User: How does this nanobody sit on its target, a bacterial HEPN domain-containing protein?

Target: MSENLEKVLQGCFHSKNGRPNLQVVLSNTKNVKQHIDKAHGNLRAMKLMYENDLFDWTVICGYYAMYHAVLAALYKIGIRATAHYCAIAAFKEFYVKRGRVEPKYAIYIKRAKQLEQKYAEFLDKAQENRVIEQYGVEVVTNDDAGWIIEDAKDFVLKIEEVLAE

Starting nanobody: EVQLVESGGGLVQAGGSLRLSCAASGFTLSTYDNTWYRQAPGKEREWVAAILRSGKANYADSVKGRFTISRDNSKNTVYLQMNSLKPEDTAVYYCNVFILRIGGYAKFYWGQGTQVTVSS

A model of the two together, with the target as the first chain:
Amino acid sequence: MSENLEKVLQGCFHSKNGRPNLQVVLSNTKNVKQHIDKAHGNLRAMKLMYENDLFDWTVICGYYAMYHAVLAALYKIGIRATAHYCAIAAFKEFYVKRGRVEPKYAIYIKRAKQLEQKYAEFLDKAQENRVIEQYGVEVVTNDDAGWIIEDAKDFVLKIEEVLAE
Amino acid sequence: EVQLVESGGGLVQAGGSLRLSCAASGFTLSTYDNTWYRQAPGKEREWVAAILRSGKANYADSVKGRFTISRDNSKNTVYLQMNSLKPEDTAVYYCNVFILRIGGYAKFYWGQGTQVTVSS
């Protein structure tokens, strides 16, 4: 087992200066349902963006569909997450490393997050430096968007299956 | 004080069986997921089996059908029954719990491990 995951989780539950990014809370079926509903909303948006050749938005919606499914899964077991890296670490520990889901689902959300982060970093540079207005926005390819559609659908469905048990 | 103590390891011939125990003290085992890991020399620690606080048992593909995880709440102990053992099952076996409580308590606990050696 990677010591990195254990250290990340300990840091996420422990706050030195502020609110921790992972908190133990009472399980709340309302929060679980709200996040599953947001996951499905993002799946619908993902499909619309893809159909209109908005492939960077397709990736963003696909990632957020999976992210909201993770938040729902964590709420089911009494964990609230407020940082993306902490939520994904908790999902790996309490779902993947408990055998609730297969390891491929950790790969799905990791790949989607990497693509989403690439786009977010580009936007930060555009905000800081108007020179970026002289370049086109780097777009996600059709092939990239294609695989995230299947990954996100599979992910949300699997989480719903596990939550129904 | 929270402690996990593994026992039941040893030397066994291929095809044999062993039962590992993980006795817990300082907390109620059944309120958390309980997990077995193993580590062979020179390899990373790998997940083997878990019994969830609900009582559901899950297994790595490499041990499915041969190993059974169970819990005896009256003894505050989790077990790993290992049947049809193979040389590739040779490892130190560890039990683990991640204790989480409202108020910010969050800590991993590991046992010291018990050696399992399977000879050809």
């Amino acid at each position: 087992m990677s010591e990195n995951l254990e250290k990340v989780l300990q840091g996420c539950f422990h706050s030195k200066n502020g609110r921790p990014n992972l908190q133990v809370v009472l399980s709340n079926t309302k929060n679980v349902k709200q996040h599953i509903d947001k996951a499905h909303g993002n799946l619908r948006a993902m499909k619309l963006m893809y159909e209109n050749d908005l492939f960077d938005w397709t990736v963003i919606c696909g990632y957020y569909a999976m992210y909201h499914a993770v938040l729902a899964a964590l709420y089911k077991i009494g964990i609230r997450a407020t940082a993306h890296y902490c939520a994904i670490a908790a999902f790996k520990e309490f779902y993947v490393k408990r055998g609730r889901v297969e390891p491929k689902y950790a790969i799905y959300i990791k790949r989607a997050k990497q693509l989403e982060q690439k786009y977010a970093e580009f936007l930060d540079k555009a905000q800081e430096n108007r020179v970026i207005e002289q370049y086109g926005v780097e777009v996600v390819t059709n092939d990239d968007a294609g695989w995230i559609i299947e990954d996100a659908k599979d992910f949300v469905l699997k989480i719903e299956e596990v939550l129904a048990e | 004080e929270v402690q996990l103590v593994e026992s039941g390891g040893g030397l066994v011939q291929a095809g044999g069986s062993l039962r590992l125990s993980c006795a817990a003290s300082g907390f109620t085992l059944s309120t958390y997921d309980n997990t077995w890991y193993r580590q062979a020399p020179g390899k990373e620690r790998e997940w083997v089996a878990a019994i969830l606080r609900s009582g559901k048992a899950n297994y790595a593909d490499s041990v499915k059908g041969r190993f059974t995880i169970s819990r005896d709440n009256s003894k505050n102990t989790v077990y790993l029954q290992m049947n049809s053992l193979k040389p590739e099952d040779t490892a130190v076996y560890y039990c683990n719990v991640f204790i989480l409580r409202i108020g910010g308590y969050a800590k991993f606990y590991w046992g010291q491990g018990t050696q399992v050696t399977v000879s050809s």

Expert: All structures and binding effects here are a model's presumably reasonable guesses, not measurements. Numbering is sequential along each chain, not by an antibody scheme.

The binder's D33, in CDR1, forms salt bridges with target R98 and R100, while framework W47 and CDR2 residues A50, L52 and N58 gather around target K97 to R100. In CDR3, F98, L100, I102, A106 and F108 cover a largely hydrophobic patch including target L9, F13, V24, L26 and F94.

User: What do the binder substitutions T35→D and L52→K do?

Expert: They are predicted to diminish binding sharply. T35 in CDR1 grazes target K97 and R98, and L52 rests against target R98 and R100. The candidate cannot be placed reliably; lysine may be repelled by those arginines.

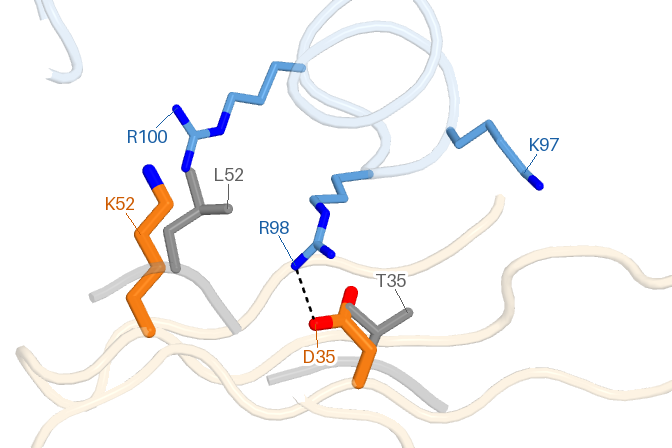
L52→K and T35→D, with old side chains gray, new ones orange, and target K97, R98 and R100 blue. Throughout, dashed lines are the polar contacts of just the one model drawn; only those that persist from model to model count as bonds in the text.

User: And F98→I with R101→K, in CDR3?

Expert: Predicted affinity increases, making this the parent sequence for further substitutions. F98 touches target L9, F13 and F94, whereas I98 meets E93 and F94. Either residue at 101 only brushes target V24, so the smaller hydrophobe at 98 seems the likelier cause.

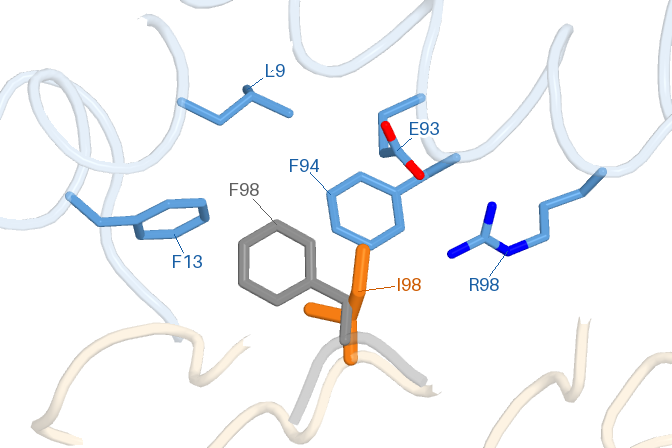
F98→I among target L9, F13, E93 and F94.

User: What about L52→Y and A106→Y?

Expert: This candidate badly underperforms in silico. Y52 hydrogen-bonds to the backbone of target R98 and G99, and Y106 reaches target L9 as well as F13. However, binder D33 loses its salt bridge to target R98, which may outweigh those gains.

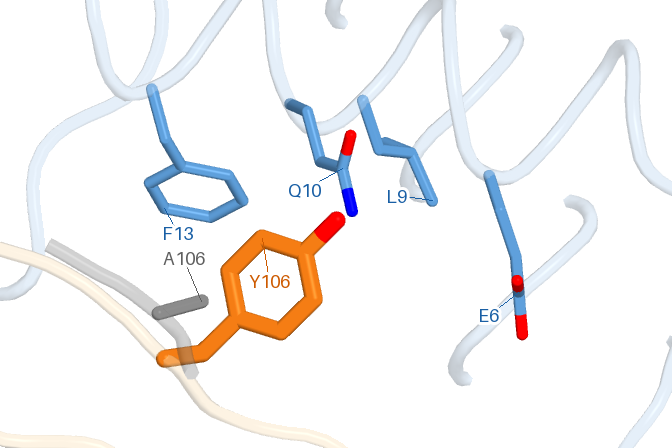
A106→Y near target L9 and F13.

User: How does A50→D with K101→L fare?

Expert: It is far inferior by the score, with no dependable pose. K101 hardly engages the target, but A50 lies against target R98, where aspartate may lack room despite its complementary charge.

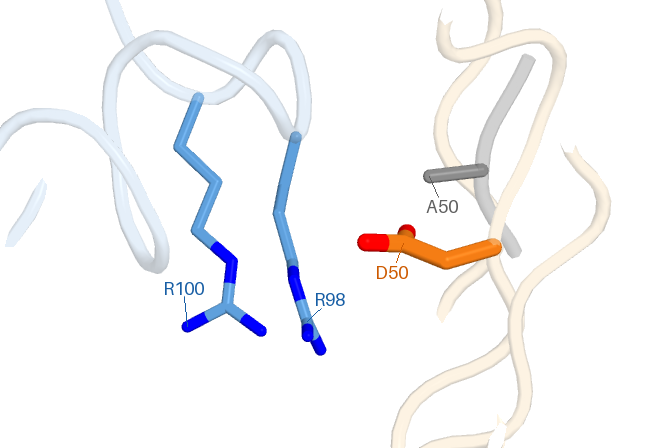
A50→D beside target R98 and R100.

User: D33→G with A106→V?

Expert: Predicted affinity drops steeply, and the placement is uncertain. Glycine cannot keep the salt bridges to target R98 and R100, and valine might crowd target F13, which alanine touches.

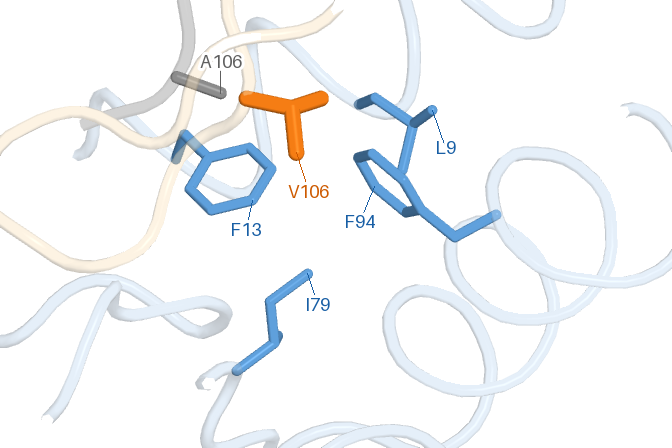
A106→V laid onto the parent's pose, near target L9, F13, I79 and F94.

User: What happens with K56→T in CDR2 and G103→Y in CDR3?

Expert: The pair underperforms in silico. Where glycine skims target V24, Y103 makes a backbone-to-backbone hydrogen bond, but that perhaps fails to repay the loss of K56's salt bridge to target E165.

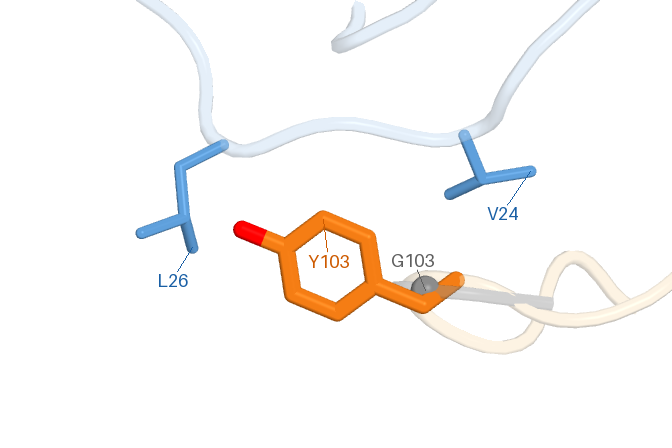
G103→Y beside target V24 and L26.

User: And N58→T with I102→Q?

Expert: They are predicted to diminish binding greatly. Position 58 still bonds to target R98's backbone and 102 still touches target L26, so these contacts don't explain it. Glutamine's polarity may matter, as may binder R53 now approaching the like-charged target R100.

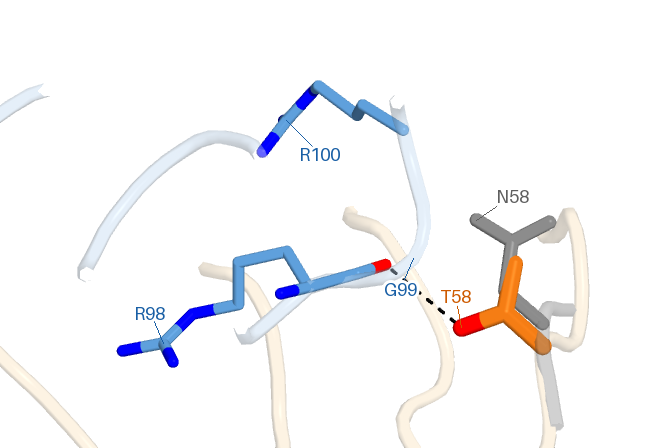
N58→T beside target R98, G99 and R100.

User: What of D33→T with K56→R?

Expert: Predicted affinity decreases markedly, and the nanobody sits differently. T33 loses both arginine salt bridges, and R56 pairs with target D53 instead of E165, suggesting that the original charge pairs help set the pose.

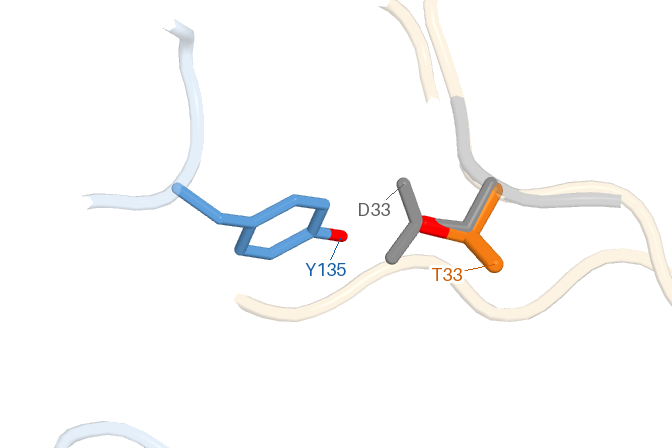
D33→T near target Y135, with the parent laid onto the new pose.

User: L52→M and G103→F?

Expert: By the score, this candidate is far inferior. M52 keeps leucine's contacts with target R98 and R100, while F103 adds a backbone hydrogen bond with target V24 and leans on L26. The contacts leave the decline unexplained.

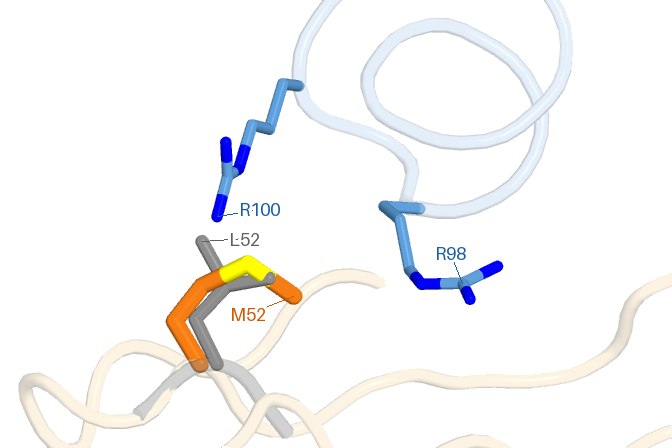
L52→M beside target R98 and R100.

User: How about A50→Q with Y105→W?

Expert: It underperforms severely in silico and has no trustworthy pose. Both substitutions add bulk where space may be short: A50 adjoins target R98, and Y105, in CDR3, lies on target F13 and H14.

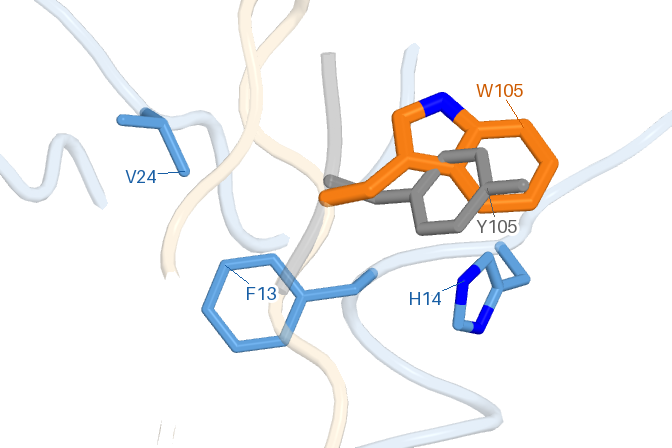
Y105→W laid onto the parent's pose, near target F13, H14 and V24.

User: And I98→V with Y105→G?

Expert: This pair is predicted to boost binding and joins the parent sequence. V98 keeps target F94 but leaves E93, and G105 gives up tyrosine's packing on target F13 and H14. Binder L100 now reaches target I79, and I102 reaches target V24 and V25, so trimming may let CDR3 settle closer.

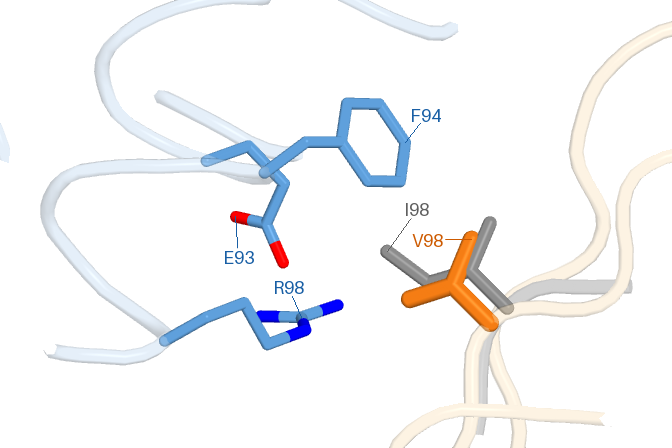
I98→V near target E93, F94 and R98.

User: What do L100→K and G105→I do?

Expert: Predicted affinity decreases. K100 retains target V24, I79 and F94, but a charge probably suits them less than leucine does. I105 gains a hold on target F13, while binder I102 slips off target V24 and V25.

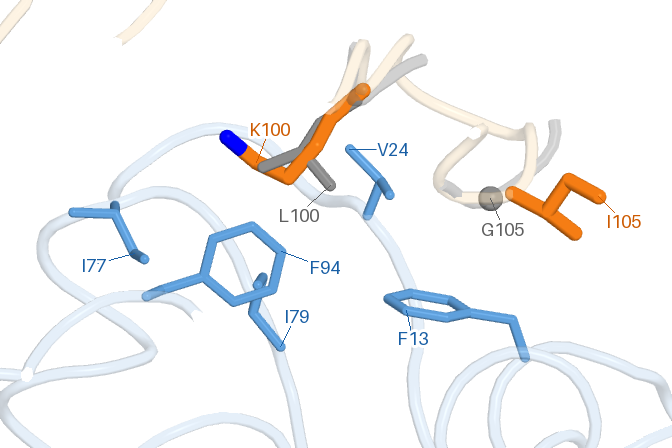
L100→K and G105→I among target F13, V24, I79 and F94.

User: D33→L with F108→I?

Expert: The candidate is greatly inferior by the score, with no reliable placement. Leucine cannot form aspartate's salt bridges to the target arginines, and isoleucine replaces a ring spanning target E6, L9 and E93.

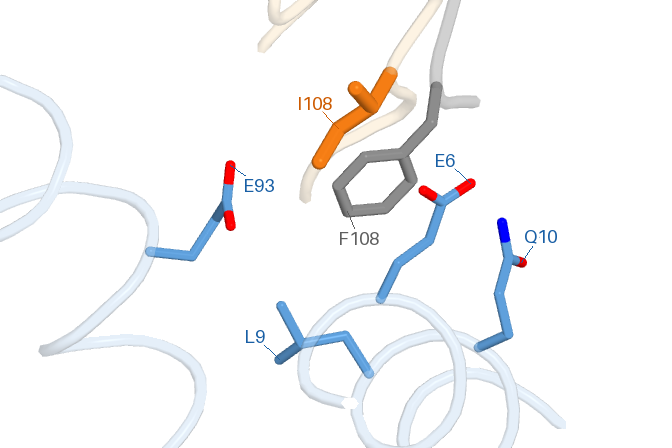
F108→I laid onto the parent's pose, near target E6, L9, Q10 and E93.

User: What about L100→Y with F108→S?

Expert: Binding is predicted to diminish substantially. Y100 keeps target V24 and F94 but loses I79. S108 hydrogen-bonds to target E6 yet abandons L9 and E93, so lost packing plausibly dominates.

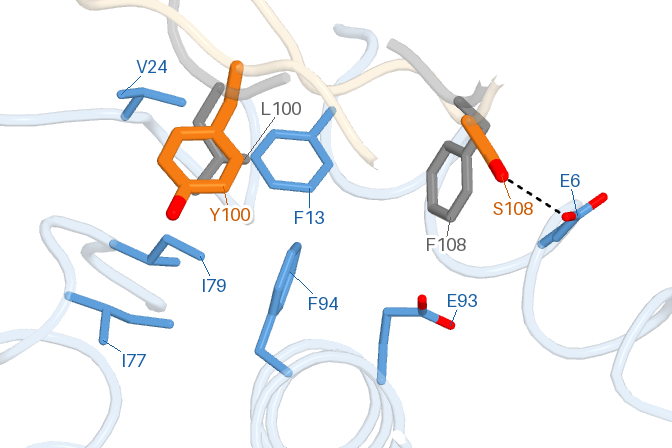
L100→Y and F108→S near target E6, V24, I79, E93 and F94.

User: L52→F and I102→L?

Expert: Together they underperform in silico. L102 holds target V25 and L26 but loses V24. F52 still touches target R100, yet binder D33 loses its bridge to target R98, as with Y52, hinting that rings here disturb that pairing.

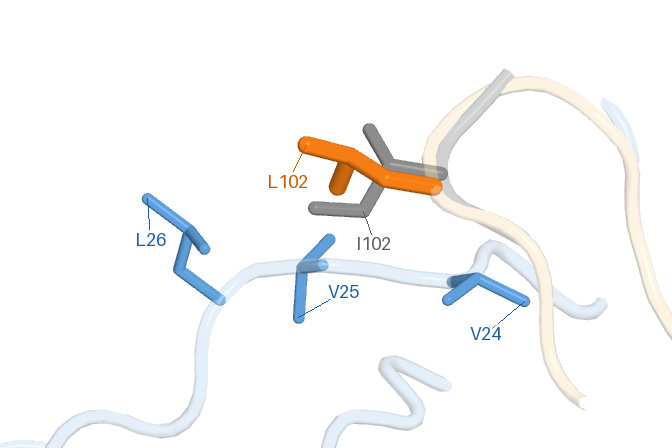
I102→L beside target V24, V25 and L26.

User: And Y32→W in CDR1 with N96→Y in CDR3?

Expert: The candidate outperforms the parent sequence in silico, and both substitutions stay. N96 scarcely reaches target R98, whereas Y96 lies against target E93 and hydrogen-bonds to it, although binder F108 loses that neighbour. Neither residue at 32 makes steady contact, so Y96 is the likelier contributor, though it is not tested alone.

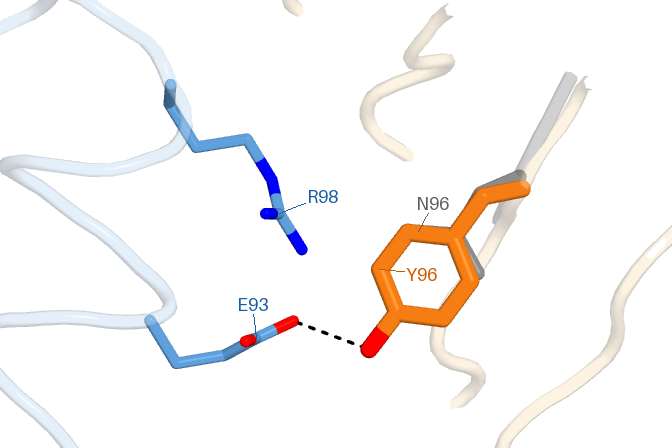
N96→Y near target E93 and R98.

User: Which design comes out best overall?

Expert: The one carrying Y32→W, N96→Y, F98→V, R101→K and Y105→G, which is far superior to the start by the score and has a confidently predicted interface.

Final nanobody: EVQLVESGGGLVQAGGSLRLSCAASGFTLSTWDNTWYRQAPGKEREWVAAILRSGKANYADSVKGRFTISRDNSKNTVYLQMNSLKPEDTAVYYCYVVILKIGGGAKFYWGQGTQVTVSS

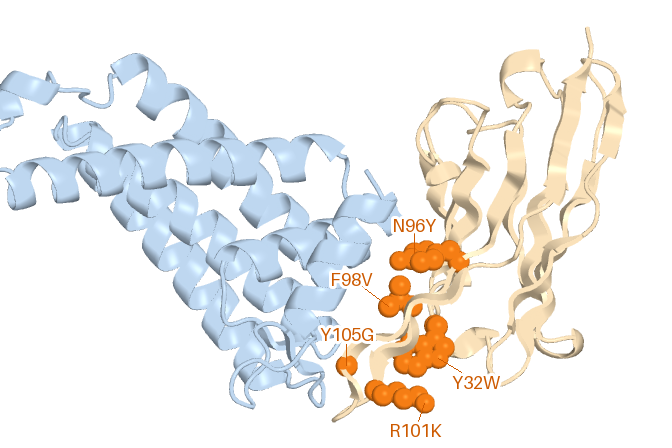
The final complex, with the target pale blue, the binder pale orange and side chains that differ from the start as orange spheres.

User: So what does this target want from a binder?

Expert: Substitutions come in pairs, so single-position preferences are inferences. Around target K97 to R100, the predictions favor an acidic D33, a small A50 and leucine at 52, supported by W47 and N58 bonding to the target backbone and K56 pairing with target E165.

In CDR3, they favor a compact hydrophobe at 98 against target F94, aliphatic L100 and I102 over target I79 and V24 to L26, and small residues at 105 and 106. Aromatic F108 covers target E6 and L9, and tyrosine at 96 offers target E93 a hydrogen bond.

They disfavor removing the binder's charge at 33, enlarging 50, replacing L52 or F108, and putting polar side chains at 100 or 102. Extra hydrogen bonds alone do not ensure higher predicted affinity, especially when a salt bridge or hydrophobic packing is lost.